How do you grip a surface where greasy side chains sit right beside charged ones? Covering the hydrocarbon is favorable, but every charge stripped of water needs a new partner. That is the problem posed by our target, a tetratricopeptide repeat protein 1-like protein from Pentapetalae, possibly just one domain of it.

Here is the target: MHLNKEKYDNTVKECTKALDLNPVYIKALVRRGEAHEKLEHFEEAIADMKKILEIDPSNDQARKAIRRLEPLAAEKREMMKR

And here is the antibody Fv we start from: VH: QVQLQESGPGLVKPSETLSLTCTVSGGSISSTDASWGWIRQPPGKGLEWIGSIDHRGRTNYNPSLKSRVTISVDTSKNQFSLKMNSMTAADTAVYYCARGYAIRSPRRRHRPSYLFLYWGQGTLVTVSS VL: QSALTQPPSVSGAPGQRVAISCTGSSANIGRFVLVHWYQQLPRTAPKLLIYGNNIRPSGVPDRFSGSQSGTSASLVITGLQPEDEADYFCQSTDSSSGVDVFGTGTKVTVL

Predicted complex (target, then binder):
Amino acid sequence: MHLNKEKYDNTVKECTKALDLNPVYIKALVRRGEAHEKLEHFEEAIADMKKILEIDPSNDQARKAIRRLEPLAAEKREMMKR
Amino acid sequence: QVQLQESGPGLVKPSETLSLTCTVSGGSISSTDASWGWIRQPPGKGLEWIGSIDHRGRTNYNPSLKSRVTISVDTSKNQFSLKMNSMTAADTAVYYCARGYAIRSPRRRHRPSYLFLYWGQGTLVTVSS
Amino acid sequence: QSALTQPPSVSGAPGQRVAISCTGSSANIGRFVLVHWYQQLPRTAPKLLIYGNNIRPSGVPDRFSGSQSGTSASLVITGLQPEDEADYFCQSTDSSSGVDVFGTGTKVTVL
């Protein structure tokens, strides 16, 4: 297993624990979304960015992240089709 | 971009039933972290929680109002509603709908604390003959 | 029952510090019960100001702070500004009944 993958998996777990206690914790959503992106979990990263926009609609960084991530998610879906 | 909007009559006669609807946009009413609340404020007075409903349809009501309050959800319309029977002049207030979130301490032995992050703009309901 | 008890009003000059108390019972302000605070400007809906006793949401100035001790919570405003003139409400959830309870409200006046 790749060492960087384990680090990002642990970040997702830690942030998920924090969000279970505090679902409006934007900092945890940012960190989890970034870890998801590094794991190539693009759909999950987009979901975290959309949650940030739910809580803070003026968050330009979340909006920019969604625009960047959506093509990556679509490209991965195409690769999975054969 | 969660937005809530109250709708319903601004005038209710004594003894009649108030019926209000809250339309939710920019989010799903079925969100598993959501609590959907009704809060009222008599003119010049404080806030009084009426009740809330969660994603499973479970309700909790203010004990002083419980006998005459019903809160319900219509998921097909992304709405939740308040009915309050036997209205009196003391029920004249601005009625708010709100989206709540459960905040928990690390020690999960106790009920969560609910914060209300998004509020509708409120609708004045006057109870008058 | 039962509103949480707040002073009806507090006042201060610009730049001064004001504190608003919020007093309840062990069931609705205690060591496992979190307190939230709302600011309400005239003729507007309440706006979340502090949650979980002491957490500021994005966009709330750092001159606002909260704390909890015993069956009491406190909201502190330092460096009081004219735009801070508003009503302030605390809120918690009763740990025994699950009932949401608001404070009686405090009007802050800037002199």

The structures and binding outcomes are all computed, with no measured affinities behind them. Numbering runs sequentially along each chain; antibody residues carry VH or VL, and the rest are the target's.

The site has two patches. One runs from helical Asp20 and Leu21 into a loop of Asn22, Pro23 and Val24. The other holds helical Lys51, Glu54 and Ile55, with Pro57 in a loop beyond.

We begin with VH Leu115Phe, VH Tyr118Phe and VL Asp100Asn. In CDR-H3, the leucine grazes Val24, and the tyrosine lies against Glu54, hydrogen bonding to the backbone there and at Ile55. The CDR-L3 aspartate makes no lasting contact. The predicted verdict is greatly improved binding, so this becomes our working design. VH Phe115 now rests on Val24 and VH Phe118 on Ile55, while VL Asn100 stays clear. The tyrosine's hydrogen bonds go, as does one from VH Tyr101 to Glu54. Better hydrophobic contact plausibly outweighs them, though no single change can take the credit.

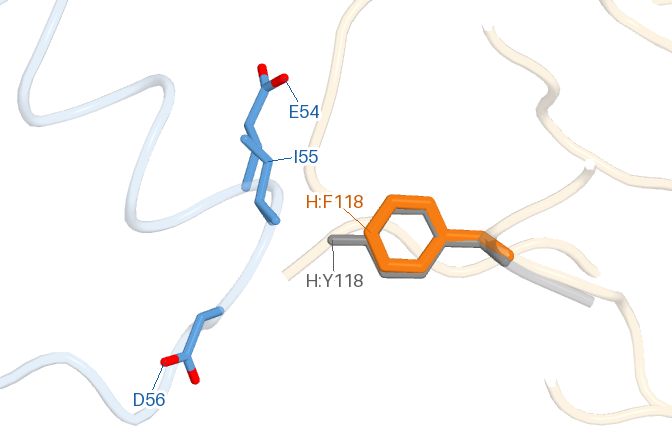
VH Tyr118Phe near Glu54, Ile55 and Asp56, with the old side chain gray, the new one orange and target residues blue. Dashes in these pictures mark polar contacts in a single prediction; the discussion ignores those that don't recur across predictions.

Next come VH Asp33Thr, Tyr101Asn and Arg104Lys. The CDR-H1 aspartate forms a salt bridge with Lys51. In CDR-H3, the tyrosine covers Pro23 and Val24, and the arginine meets Leu21, backbone to backbone. If we make these changes, binding is likely to be much poorer. No reliable pose emerges, perhaps because a charge pair and an aromatic cover disappear together.

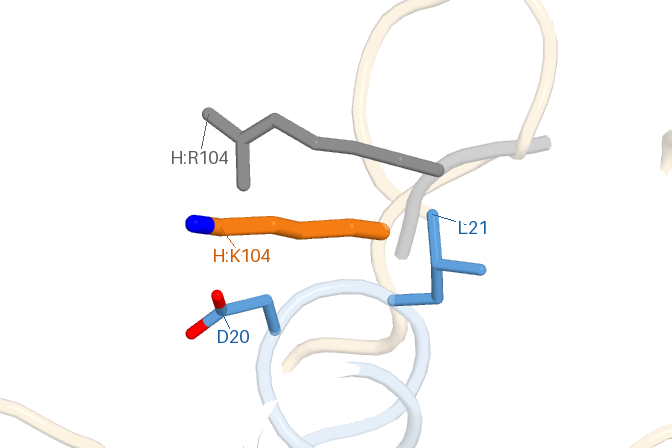
VH Arg104Lys beside Asp20 and Leu21.

Now take VH Asp33Tyr, VH Ile103Gln and VL Tyr51Thr. Besides the Lys51 partner, these replace a CDR-H3 isoleucine against Asn22 and a framework tyrosine that hydrogen bonds to Asn22 and leans on Val24. Assessed computationally, the variant falls far below the working design. Its placement is uncertain, but I suspect glutamine and threonine cover the loop poorly.

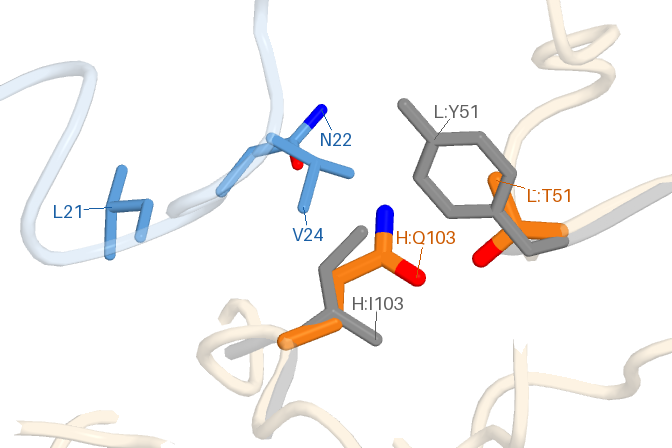
VH Ile103Gln and VL Tyr51Thr overlaid on the earlier pose, by Leu21, Asn22 and Val24.

What about VH Asp33Tyr with VH Ile103Pro, again replacing the partners of Lys51 and Asn22? The computed verdict is sharply reduced binding. There is no trustworthy complex to inspect. Tyrosine cannot supply the negative charge, and proline may constrain CDR-H3 awkwardly.

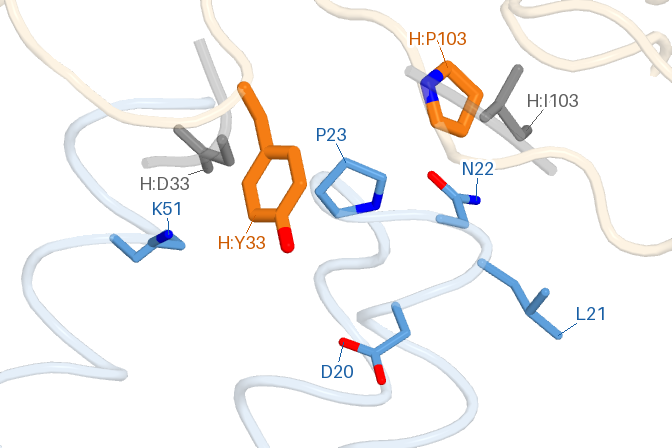
VH Ile103Pro and Asp33Tyr, with Asp20, Leu21, Asn22, Pro23 and Lys51.

VH Tyr101His and Phe118Glu alter the rings on Pro23 and Val24, and on Ile55. With both changes, we expect much weaker binding. The model finds no convincing pose. Histidine offers less nonpolar surface, and glutamate would bring a negative charge toward Glu54.

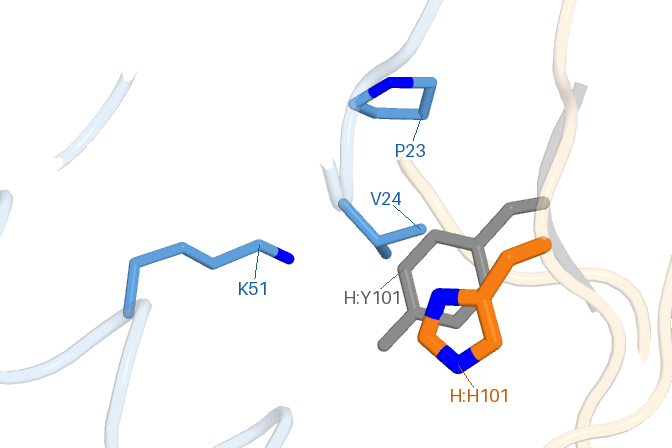
VH Tyr101His, with Pro23, Val24 and Lys51.

Consider VH Gly26Arg, Pro106Thr and Phe118Leu. The CDR-H1 glycine brushes Glu54, the CDR-H3 proline sits on Leu21, and the phenylalanine sits on Ile55. This variant is predicted to underperform the working design badly. The arginine finds no stable partner, the threonine hardly reaches Leu21, and the leucine lies against Glu54. VH Arg109 also leaves Leu21. Uncovering Leu21 may cost more than is regained elsewhere, including the hydrogen bond from VH Tyr101 to Glu54.

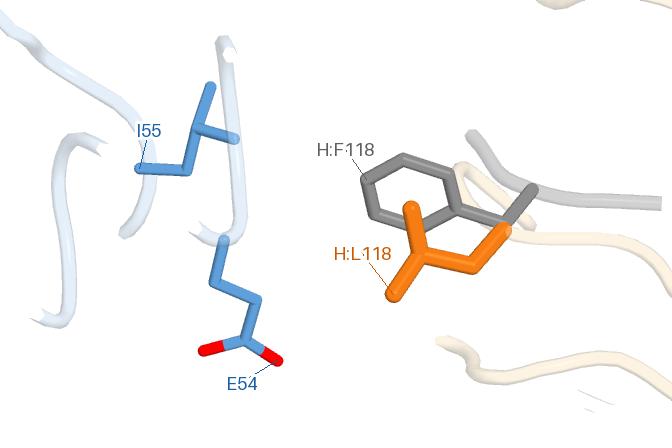
VH Phe118Leu beside Glu54 and Ile55.

In the light chain, we try VL Phe32Leu and Tyr51Phe. The CDR-L1 phenylalanine has no regular contact; the tyrosine touches Asn22 and Val24, hydrogen bonding to the former. The modelled verdict is improved binding, and both changes join the working design. VL Phe51 keeps the packing without the hydrogen bond, suggesting that the ring matters more than its hydroxyl, though VL Leu32 could contribute indirectly. VH Ile103 moves onto Leu21 and Pro23, VH Arg104 releases Leu21, and VH Val2 gains a backbone hydrogen bond with Glu54.

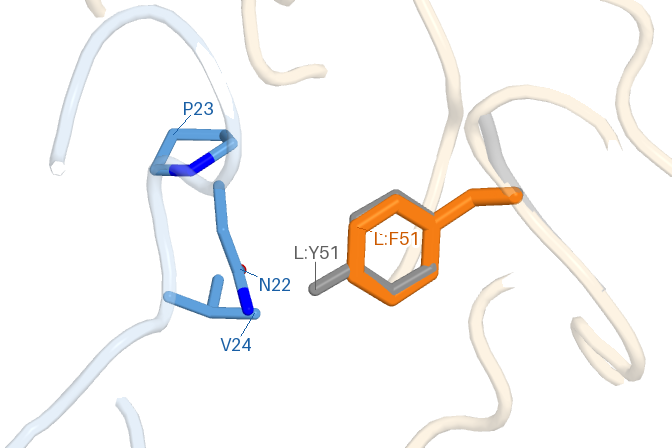
VL Tyr51Phe by Asn22, Pro23 and Val24, with the earlier binder overlaid on the new pose.

Then we have VH Asp33Leu, Phe115Leu and Phe118Glu. The aspartate pairs with Lys51, VH Phe115 now rests on Pro23, and VH Phe118 only skims Glu54 and Ile55. If these go in, binding is likely to be far poorer. No dependable pose results. Losing the salt bridge, shrinking a hydrophobic contact and putting an acid near Glu54 could each hurt.

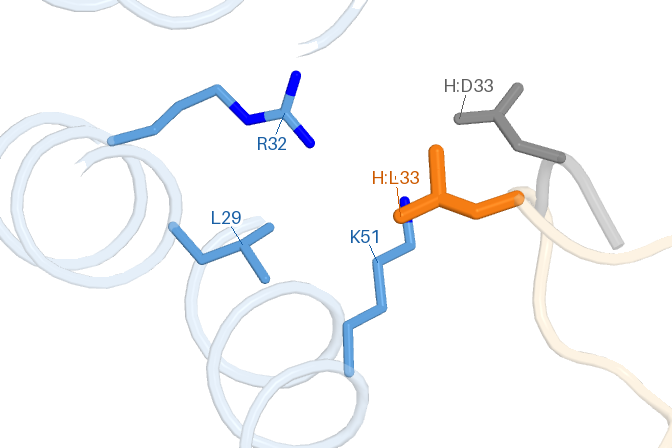
VH Asp33Leu overlaid on the earlier pose, with Leu29, Arg32 and Lys51.

VH Arg99Glu, Tyr101Asp and Phe118Leu replace the CDR-H3 salt bridge to Glu54, the cover on Pro23 and Val24, and a light touch on Glu54 and Ile55. In the prediction, this variant trails the working design by a long way. It cannot be placed confidently. Presumably the reversed charge repels Glu54, and aspartate suits the greasy loop poorly.

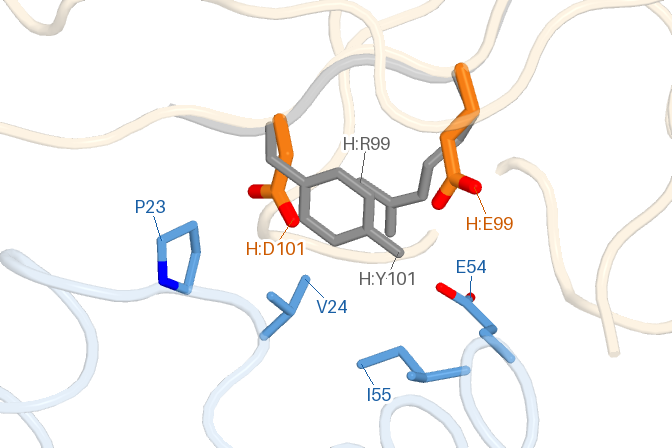
VH Tyr101Asp and Arg99Glu overlaid on the earlier pose, with Pro23, Val24, Glu54 and Ile55.

Now for VH Ser35Tyr in CDR-H1, with VH His110Phe and Tyr114His in CDR-H3. None of the old residues touches the target consistently. The predicted verdict is better binding, and we carry all three forward. The new residues make no lasting contact either, but VH Ser28 gains a backbone hydrogen bond to Glu54. VH Asp33 now packs against Lys51, unfavorably near the charge of Glu54. The loops may be supported differently, but direct contacts do not explain the gain.

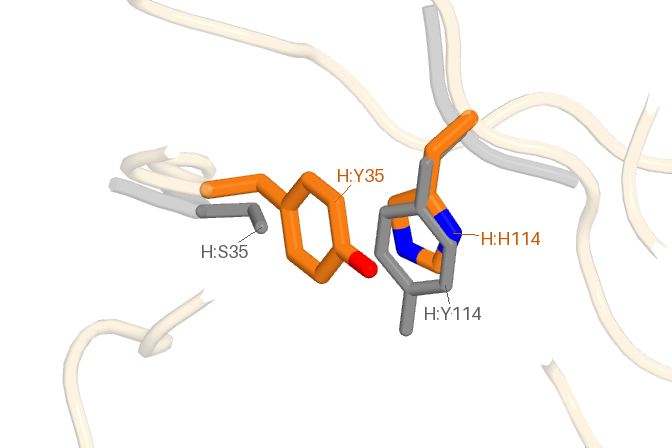
VH Ser35Tyr and Tyr114His, with no target residue close enough to draw.

VH Ile103Leu and Phe118Ile change the residue on Leu21 and Pro23, and the one skimming Glu54 and Ile55. With this pair, binding is expected to be poorer. The pose shifts, leaving the leucine on Asn22 and the isoleucine just reaching Glu54. VH Asp33 regains its salt bridge, but VH Val2 and Ser28 lose their hydrogen bonds to Glu54, and VH Thr32 loses one to Lys51. Shape seems to matter as well as greasiness.

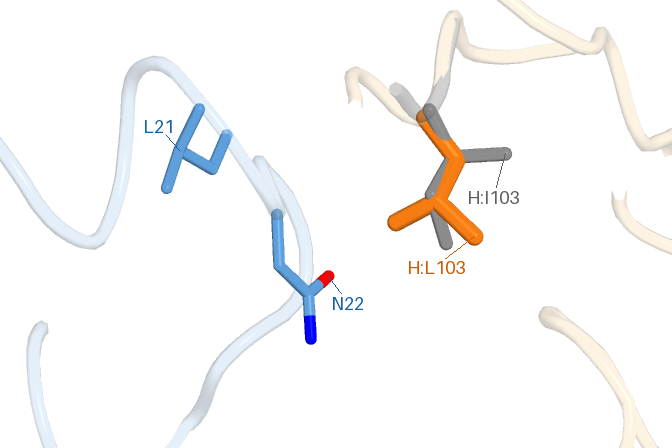
VH Ile103Leu by Leu21 and Asn22, with the earlier binder overlaid on the new pose.

Take VH Ser31Lys and Leu117Ile. The CDR-H1 serine brushes Lys51 and Glu54, and the CDR-H3 leucine brushes Val24. Modelled together, they leave the binder far behind the working design. No credible pose appears. The lysine might repel Lys51, or isoleucine's branching might disturb CDR-H3.

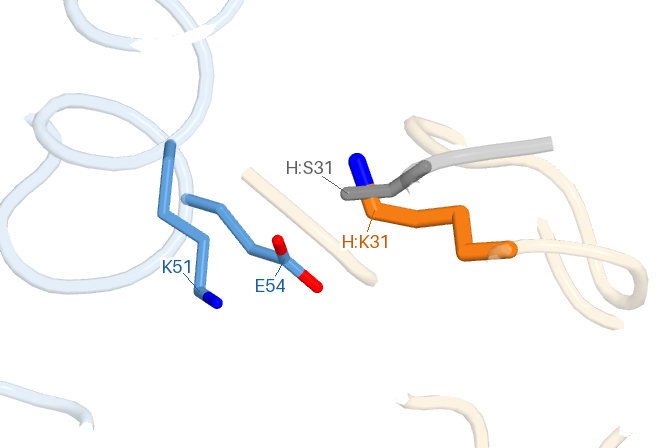
VH Ser31Lys near Lys51 and Glu54.

VH Gly27Ala and VL Ile55Val each alter a glancing contact: the CDR-H1 glycine's with Glu54, and the CDR-L2 isoleucine's with Leu21 and Asn22. The computed verdict is greatly reduced binding. The alanine presses on Glu54, the valine only grazes Asn22, and the hydrogen bonds from VH Ser28 and Thr32 vanish. Even a methyl group may be enough to displace CDR-H1.

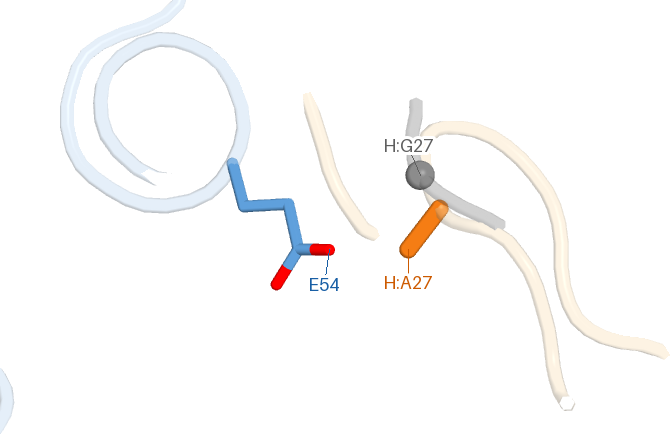
VH Gly27Ala beside Glu54.

Next are VH Arg104Lys and Phe118Tyr. The arginine now lies against Asp20, with a hydrogen bond between their backbones, and the phenylalanine skims Glu54 and Ile55. If we make both changes, binding is likely to be much worse. The lysine keeps those contacts and adds a salt bridge to Asp20, while the tyrosine hydrogen bonds to the Glu54 backbone. But VH Ser28 loses its bond, and VH Pro106 leaves Leu21. The new polar contacts may not repay those losses.

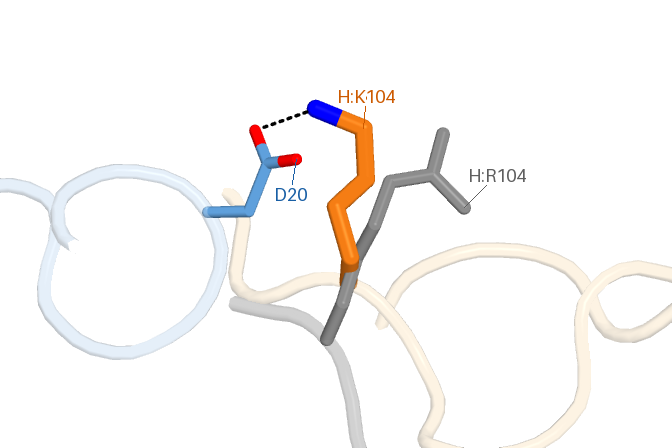
VH Arg104Lys beside Asp20.

We also try VH Arg104Lys, at that same Asp20 contact, with VH Tyr35Ser and Trp36Ser, where neither CDR-H1 ring steadily touches the target. This variant is predicted to underperform the working design. The salt bridge to Asp20 forms again, and the serines stay away from the target, but VH Thr32 and Asp33 let go of Lys51. Removing two rings may undermine CDR-H1.

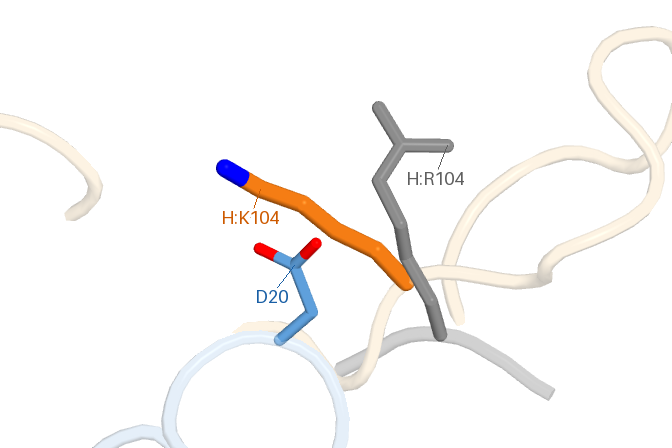
VH Arg104Lys and the target's Asp20.

So the best design overall combines VH Ser35Tyr, His110Phe, Tyr114His, Leu115Phe and Tyr118Phe with VL Phe32Leu, Tyr51Phe and Asp100Asn. It has a confidently modelled interface and is predicted to bind far better than our starting antibody.

Here is its sequence: VH: QVQLQESGPGLVKPSETLSLTCTVSGGSISSTDAYWGWIRQPPGKGLEWIGSIDHRGRTNYNPSLKSRVTISVDTSKNQFSLKMNSMTAADTAVYYCARGYAIRSPRRRFRPSHFFLFWGQGTLVTVSS VL: QSALTQPPSVSGAPGQRVAISCTGSSANIGRLVLVHWYQQLPRTAPKLLIFGNNIRPSGVPDRFSGSQSGTSASLVITGLQPEDEADYFCQSTDSSSGVNVFGTGTKVTVL

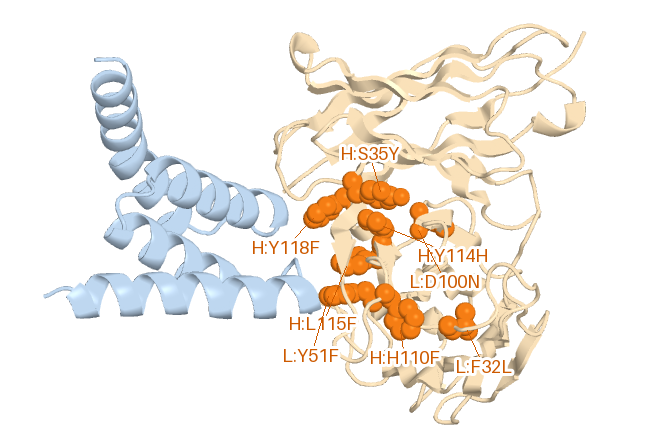
The final complex, with the target pale blue, the binder pale orange and changed side chains as orange spheres.

What does this target want? Remembering that the changes always came in groups, the predictions favor nonpolar cover from Leu21 to Val24: aromatic rings at VH 101, VH 115 and VL 51, isoleucine at VH 103 and proline at VH 106. VH Arg104 holds the Asp20 backbone at the edge.

On the other patch, they favor a positive charge at VH 99 for Glu54, backbone hydrogen bonds to Glu54 from VH Val2 and Ser28, and VH Thr32 and Asp33 against Lys51. VH Gln1 reaches Ile55 and Pro57, and phenylalanine is the preferred residue at VH 118.

They argue against acids at VH 99, 101 and 118, against crowding CDR-H1, and against stripping out the rings that may support it. And they give little reason to add a salt bridge or hydrogen bond if the surrounding fit is lost in exchange.